Shaping a minibinder against a FRIGIDA-like protein

The target is a FRIGIDA-like protein from the legume tribe Trifolieae, or possibly one domain of it. The binding site is a mostly helical surface near the start of its chain, rich in hydrophobic side chains with a few charged ones among them.

Target sequence: MYLFYFLNGLINCEMFNFVKHLINRKQIVAAVRFSCAYNLDDKDHLVDMLREHVQNVKLICESSCKKTNSIEIKDKARDQEIASLGTVLQCISDNNLESTGQLHKEIDYRILELKAHKGN

Starting binder, 94 residues: VNEKEEKKKLQKEIKKYLIKIVKRIAKKVNIIFKILRKILRKLKKKNKKNKKKIKKIEKIMIKTKKQFKQMIQKIIKLHPELKKELEEIFKQLQ

The predicted pose of the binder on its target:
């Protein structure tokens, strides 16, 4: 009986350590996908992790755009954010992470905003 | 372009780490089974009074091996290419 619970504890510990490793490597979407596959975390916390990641990729894009007057470099940064946001949307959809769709709608709006700014 | 190469590299790292986890858990299970088998040998020499305890220990070992197999099957379902290596690790479990 207690050896059975010990093995479950070992498995969970190793899986949590790997999630921590992915987060330290800034592989947030992979960490969320792994957590979903092995039922390591609740959906609300996983959505919060994705929301923080969305904010970080936005800040990276905005920082890149402020460093240059080159439309070509700005549009590359915008395309990179759009691609990153796409991976977040796919993760939400594949794992049924949202009941309200709030983060999905925020991401859709940001993508439209980025596309509207291309060429400027 | 570099995103697709990074994704392949990350997937390779995930698979390598999963194998490492399974090997580490298998090593710990083998150590515990070695100890339990020593206890079983002593209990079997003292016969009659230990029959219930022997049966309990044997049942625990069967359940533990079954649980380890279930973990491996879950990993194989998500990563079928690991099937051969993970099944080999399970076969080496004592």
């Amino acid at each position: 009986m207690y050896l059975f619970y010990f093995l479950n504890g070992l498995i969970n510990c190793e899986m949590f350590n790997f999630v921590k490793h992915l987060i330290n490597r800034k592989q947030i979407v992979a960490a969320v996908r792994f957590s979903c596959a092995y039922n390591l975390d609740d959906k609300d916390h996983l959505v919060d992790m994705l929301r923080e990641h969305v904010q970080n990729v936005k800040l990276i894009c905005e920082s890149s755009c402020k460093k240059t007057n080159s439309i070509e470099i700005k549009d590359k940064a915008r395309d990179q954010e759009i691609a990153s946001l796409g991976t977040v949307l796919q993760c939400i959809s594949d794992n049924n992470l949202e009941s309200t769709g709030q983060l999905h709608k925020e991401i859709d709006y940001r993508i439209l905003e980025l596309k509207a700014h291309k060429g400027n | 372009v570099n995103e697709k190469e990074e994704k392949k590299k990350l997937q390779k790292e995930i698979k390598k780490y999963l194998i490492k986890i399974v090997k580490r858990i298998a090593k710990k299970v083998n150590i515990i089974f070695k100890i339990l088998r020593k206890i079983l040998r002593k209990l079997k020499k003292k016969n009659k009074k230990n029959k219930k305890k022997i049966k309990k220990i044997e049942k625990i070992m069967i359940k533990t091996k079954k649980q380890f197999k279930q973990m491996i099957q879950k990993i194989i379902k998500l990563h079928p290419e690991l099937k051969k290596e993970l099944e080999e690790i399970f076969k080496q479990l004592q």

All the structures and binding effects here are computed rather than measured, so they may be mistaken.

The binder meets the site with two helices. On the first, Ile14, Tyr17 and Leu18 cover the target's Phe18 and Phe34, while Glu13 and Arg24 form salt bridges with the target's Arg25 and Glu14, respectively. The second runs from the target's Leu3 past Ile11 to Tyr38. Each mutant is compared with the parent sequence, meaning the best design so far, and its mutations are carried forward only if it does better.

Does R37H disrupt the binder's association with the target? No, predicted association is about the same. Position 37 lies on the binder's first helix, where neither arginine nor histidine keeps a steady contact with the target.

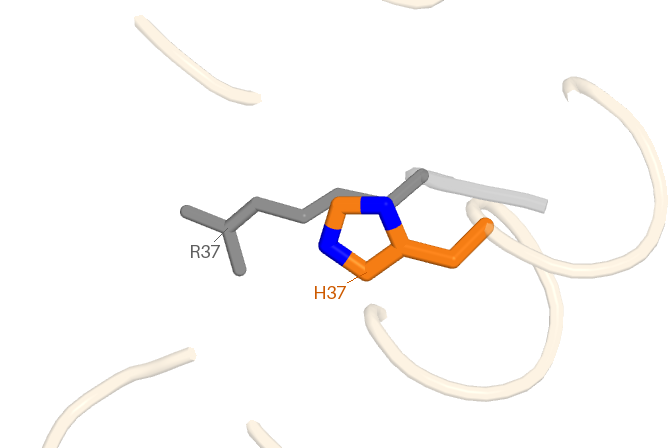
R37H is shown with the old side chain in gray and the new one in orange; target residues, blue in other close-ups, are too distant to draw. The close-ups each come from a single predicted structure, whose polar contacts are dashed; only those that persist from model to model count as bonds in the text.

Is this binder improved by K28Q? It appears not; the prediction hardly changes. Lys28, on the binder's first helix, rests against the target's Leu10, and glutamine does likewise. That contact probably relies on the hydrocarbon stem they share rather than on charge. The binder's Ile25 and Leu78 also reach the target's Leu10 and Ala37, respectively, without evident benefit.

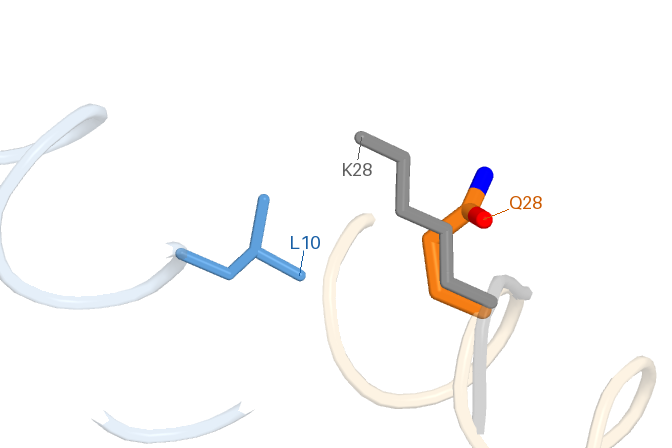
K28Q is shown beside the target's Leu10.

Do R24N, K74A and I75V together hurt binding? Yes, they are predicted to hurt it. In the parent sequence, Arg24 on the first helix pairs with the target's Glu14, while on the second helix Lys74 lies against the target's Tyr38 and Ile75 grazes it. The mutant cannot be placed reliably on the target, so its contacts are unknown. Losing a salt bridge and shortening the side chains around the tyrosine are plausible costs, but no single mutation can be blamed.

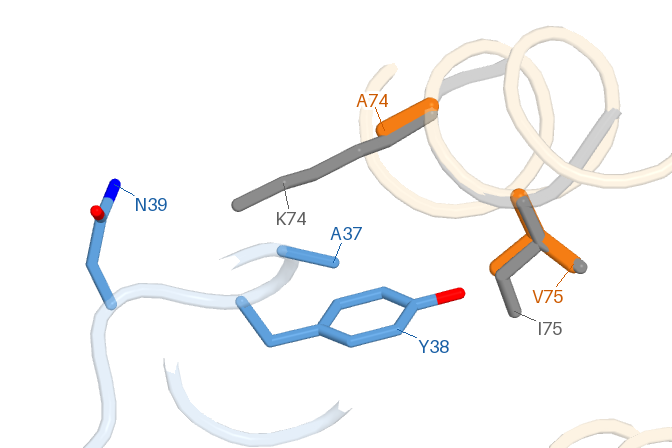
K74A and I75V are shown near the target's Ala37, Tyr38 and Asn39, with the mutant laid onto the earlier design's pose.

Would I60D be a gain or a loss for binding? A predicted gain, and this mutant becomes the parent sequence. Ile60, on the binder's second helix, leans on the target's Leu3, whereas aspartate sits against the target's Met1. Elsewhere, the binder's Ile25 picks up the target's Leu10. Trading a hydrophobic side chain for a charge may seem costly, but this position faces the beginning of a target helix. Exposed backbone NH groups make such places welcoming to a carboxylate, which may explain the gain.

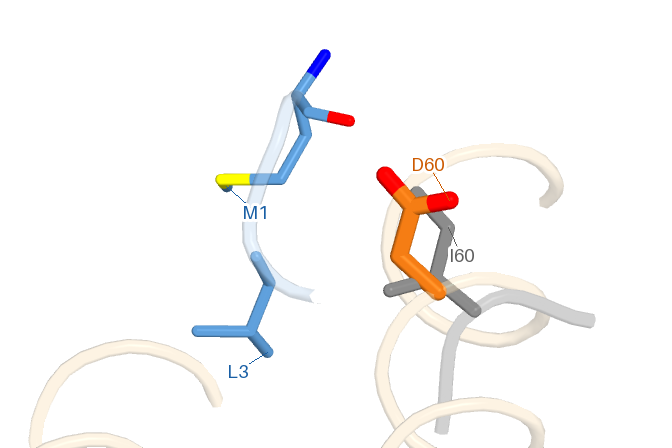
I60D is shown with the target's Met1 and Leu3.

Following K16A, how does the binder compare with the parent sequence? It is expected to bind comparably. Neither lysine nor alanine engages the target from this spot on the first helix. The binder's Tyr17 gains a hydrogen bond to the backbone of the target's Glu14, and the binder's Ile21 loses touch with the target's Phe18, to little net effect.

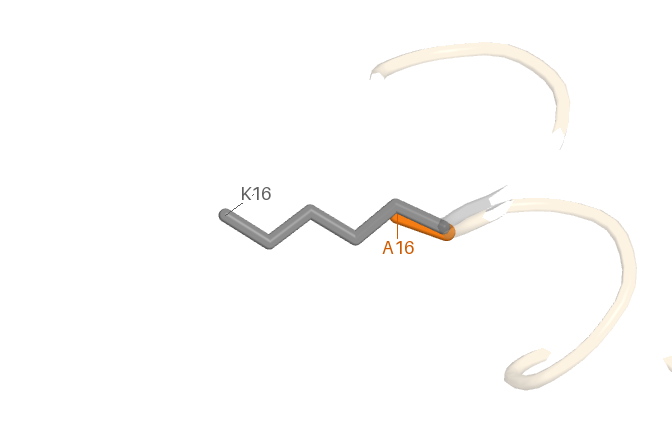
K16A is shown, with no target residue near enough to draw.

Does I75V alone disrupt association? No, modelled association is essentially unaffected. Isoleucine and valine both only brush the target's Tyr38 from the binder's second helix, so the missing carbon seems dispensable. This suggests that the earlier triple mutant suffered from R24N, K74A or the combination, although the parent sequence has changed since then.

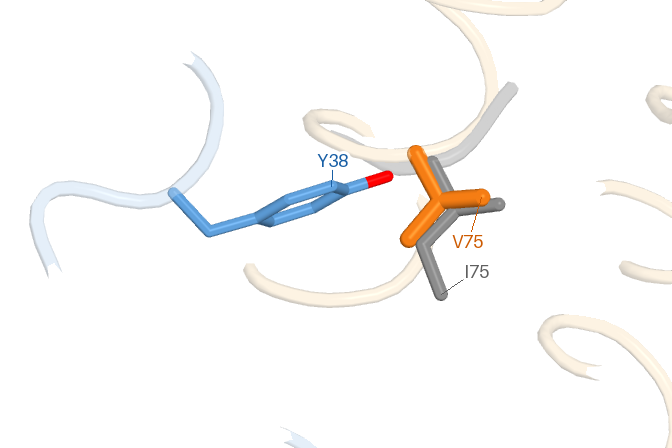
I75V is shown beside the target's Tyr38.

Is the binder improved by E13D, I21F and V29M? It appears not; predicted binding worsens greatly. All three sit on the binder's first helix. In the parent sequence, Glu13 pairs with the target's Arg25, Ile21 fits against the target's Glu14 and Phe18, and Val29 just reaches the target's Leu7. No dependable arrangement emerges for the mutant. The shorter acid might weaken the salt bridge, or the larger side chains might crowd the interface, but these possibilities cannot be separated.

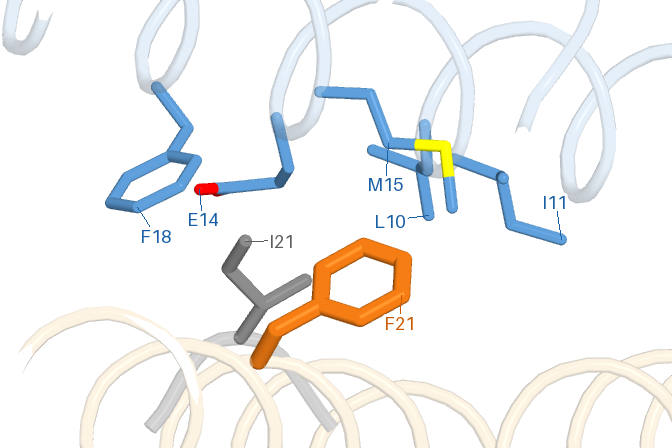
I21F is shown among the target's Leu10, Ile11, Glu14, Met15 and Phe18.

Does M71F hurt binding? No, it is predicted to help a great deal, and it joins I60D in the parent sequence. Met71, on the binder's second helix, contacts the target's Ile11. Phenylalanine keeps that contact and extends to the target's Met15, so its broad, rigid ring probably fills this hydrophobic patch better than a flexible chain does.

Contacts shift farther away too. The binder's Leu10, Ile14 and Leu36 now meet the target's Ala30, Phe34 and Leu3, respectively, while the binder's Ile21 and Ile25 let go of the target's Phe18 and Leu10.

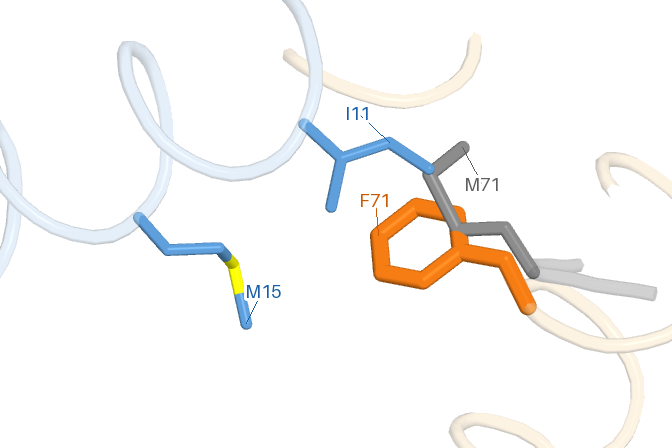
M71F is shown with the target's Ile11 and Met15.

Would K7P be a gain or a loss? Neither one, by prediction. Position 7 of the binder has no lasting target contact before or after, and the loss of contact between the binder's Asp60 and the target's Met1 carries no clear cost. Proline usually disturbs helices, but may be tolerated this early in the first one.

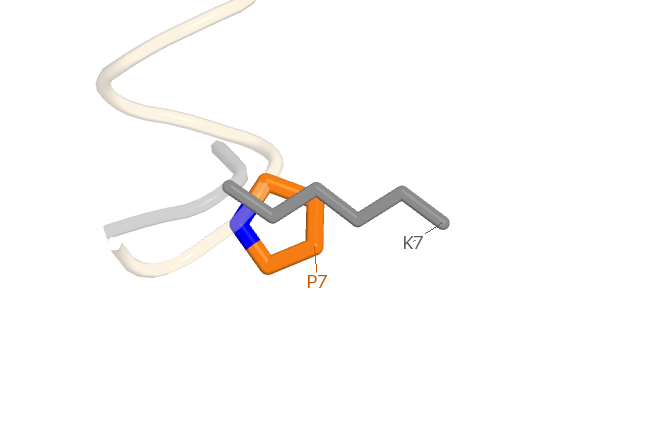
K7P is shown, with no target residue within drawing distance.

Following N2D, how does the binder compare with the parent sequence? Its computed binding is comparable. This residue lies in a loop at the binder's tip, where neither the amide nor the acid holds on to the target. The binder's Asp60 again slips away from the target's Met1 without apparent consequence.

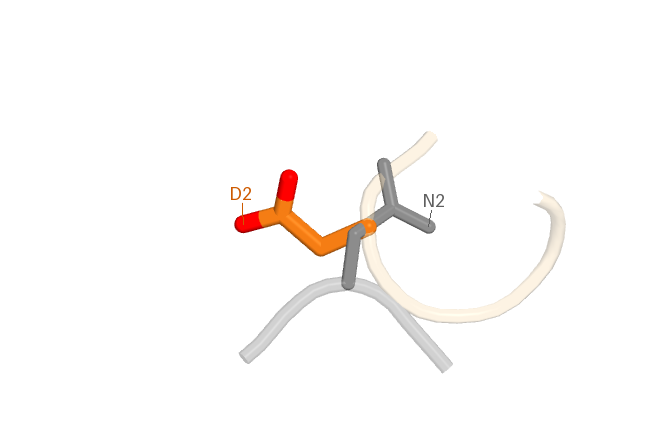
N2D is shown, with no target residue close enough to include.

Do L36N, D60E and L78H disrupt association? No, predicted association stays much the same. On the binder's first helix, Asn36 keeps only a trace of leucine's contact with the target's Leu3, which the binder's Ile32 now reaches. On the second, Glu60 merely skims the target's Tyr2, Leu3 and Phe4, whereas aspartate sits against Met1 and Leu3. The binder's His78 retains contact with the target's Tyr38 and adds a hydrogen bond to the backbone of the neighbouring Ala37. Gains and losses may cancel, or each may be small; position 60 also keeps its negative charge.

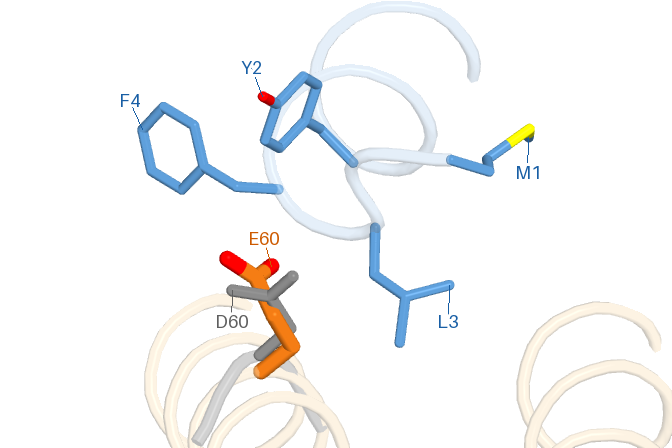
D60E is shown with the target's Met1, Tyr2, Leu3 and Phe4.

Is the binder improved by I32L, T64L and F71Y? It appears not; modelled binding is far worse. Leu32, on the binder's first helix, keeps the target's Phe6 and adds Leu3. On the binder's second helix, Leu64 meets the target's Leu3 and Leu7 just as threonine does, and Tyr71 still meets the target's Ile11 and Met15. The binder's Asp60 and Lys63 lose the target's Met1 and Phe4, respectively.

These contacts do little to explain so large a drop. Tyrosine may bury a hydroxyl in hydrophobic surroundings, or leucine may be too bulky at position 64, but neither is tested alone.

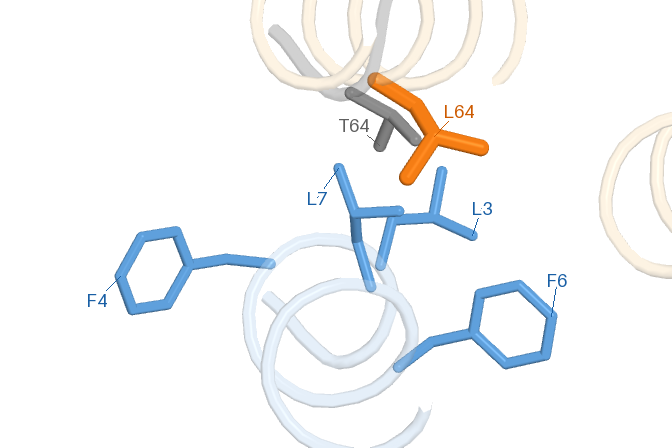
T64L is shown with the target's Leu3, Phe4, Phe6 and Leu7.

Does L78H by itself hurt binding? No, predicted binding is essentially unchanged. Like leucine at this second-helix position, histidine lies against the target's Tyr38. It also contacts the target's Ala37 and hydrogen-bonds to its backbone. A new hydrogen bond need not pay off, perhaps because both partners must give up water to form it.

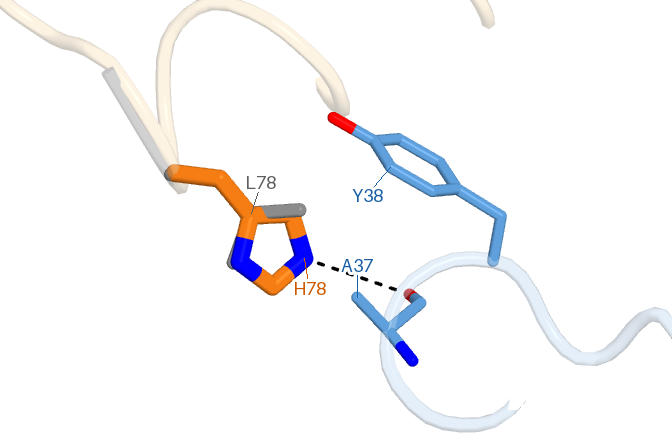
L78H is shown beside the target's Ala37 and Tyr38.

Would E13D, M61E and I75M be a gain or a loss? A large predicted loss. Glu13, on the binder's first helix, forms a salt bridge with the target's Arg25 and a hydrogen bond with its His21; the shorter aspartate keeps neither. On the binder's second helix, Glu61 gives up methionine's faint contact with the target's Leu3, while Met75 reaches the target's Phe34 as well as Tyr38.

The binder's Ile14 and Leu18 meanwhile leave the target's Phe34, with Ile14 turning to the target's Leu22 and Gln27, and the binder's Leu10 trades the target's Ala30 for Arg25. E13D has now appeared in two badly affected mutants, which makes it a suspect, although Met75 could also be displacing its neighbours.

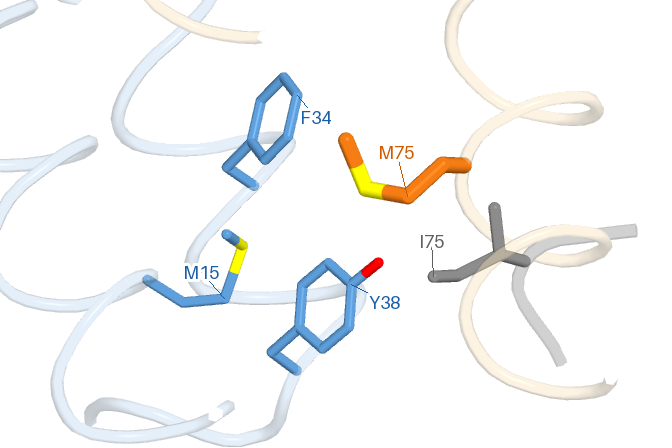
I75M is shown with the target's Met15, Phe34 and Tyr38.

Following L36V, Q67R and K69Q, how does the binder compare with the parent sequence? It is predicted to bind better, and all three mutations are carried forward. Val36, on the binder's first helix, preserves contact with the target's Leu3. On the second, Gln67 touches only the target's Phe4 in the parent sequence, whereas arginine also lies along the target's Leu7 and hydrogen-bonds to its Asn8, restoring contacts seen in the starting binder. Position 69 has no steady partner either way.

The binder's Asp60 also gains hydrogen bonds to the backbone of the target's Met1, Tyr2 and Leu3, consistent with capping that helix. Arginine's long stem and polar tip may help seat this end of the binder, but the credit belongs to the set.

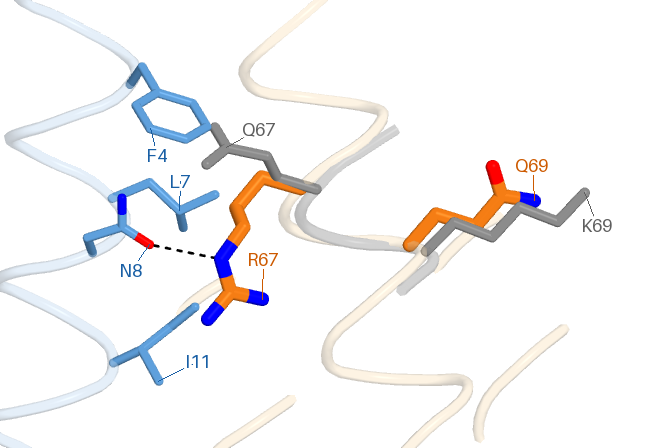
Q67R and K69Q are shown with the target's Phe4, Leu7, Asn8 and Ile11.

Does Y17G disrupt association? No, association is promoted in the prediction, and the mutation is kept. Tyr17, on the binder's first helix, lies against the target's Phe18 and His21, while glycine scarcely reaches Phe18. However, the binder's Ile21 now meets the target's Met15 and Phe18, and the binder's Arg24 settles against the target's Glu14. Removing the bulky ring may let the helix sit closer, outweighing both the lost contacts and glycine's usual cost to helix stability.

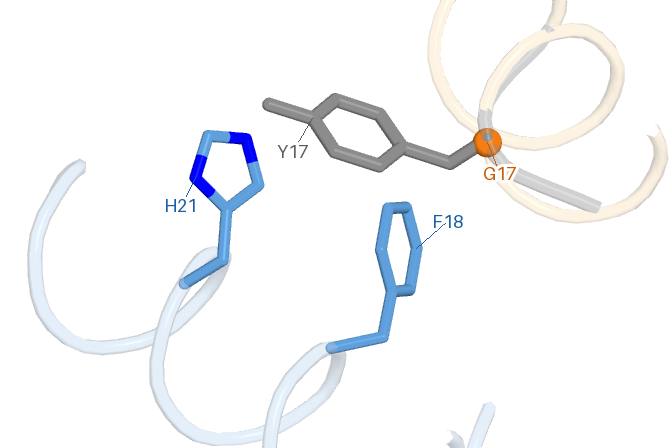
Y17G is shown beside the target's Phe18 and His21.

The best design overall carries Y17G, L36V, I60D, Q67R, K69Q and M71F. It is predicted to bind far better than the starting binder, with a confidently modelled interface.

Final sequence: VNEKEEKKKLQKEIKKGLIKIVKRIAKKVNIIFKIVRKILRKLKKKNKKNKKKIKKIEKDMIKTKKRFQQFIQKIIKLHPELKKELEEIFKQLQ

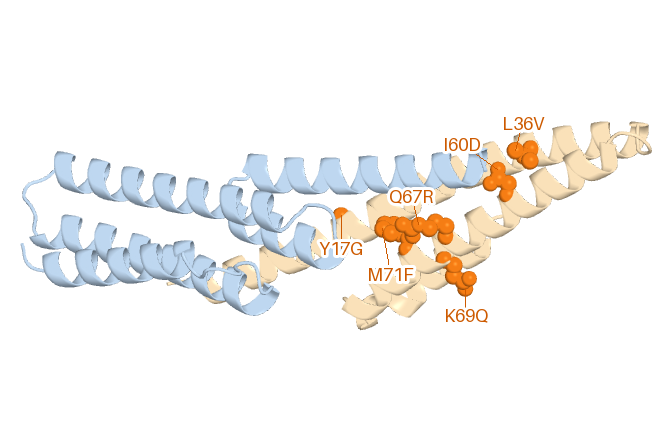
The whole final complex is shown with the target in pale blue, the binder in pale orange and the side chains that differ from the start as orange spheres.

Against this target, the predictions favor phenylalanine at binder position 71, over the target's Ile11 and Met15; aspartate at binder position 60, facing the start of the target's first helix; and glycine rather than tyrosine at binder position 17. Each is supported by a single mutation. Arg67 on the binder is favored as part of a set with Val36 and Gln69. Around these, the binder's Ile14, Leu18, Ile21 and Ile25 supply hydrophobic contact, its Glu13 and Arg24 answer the target's charges, and its Lys74, Ile75 and Leu78 gather around the target's Tyr38.

The predictions disfavor combinations that shorten the binder's salt-bridging side chains, or that add bulk at positions 21 or 64 or a hydroxyl at 71, though none of these changes is isolated. They offer little reward for changing binder positions that stay clear of the target, such as 2, 7, 16 and 37.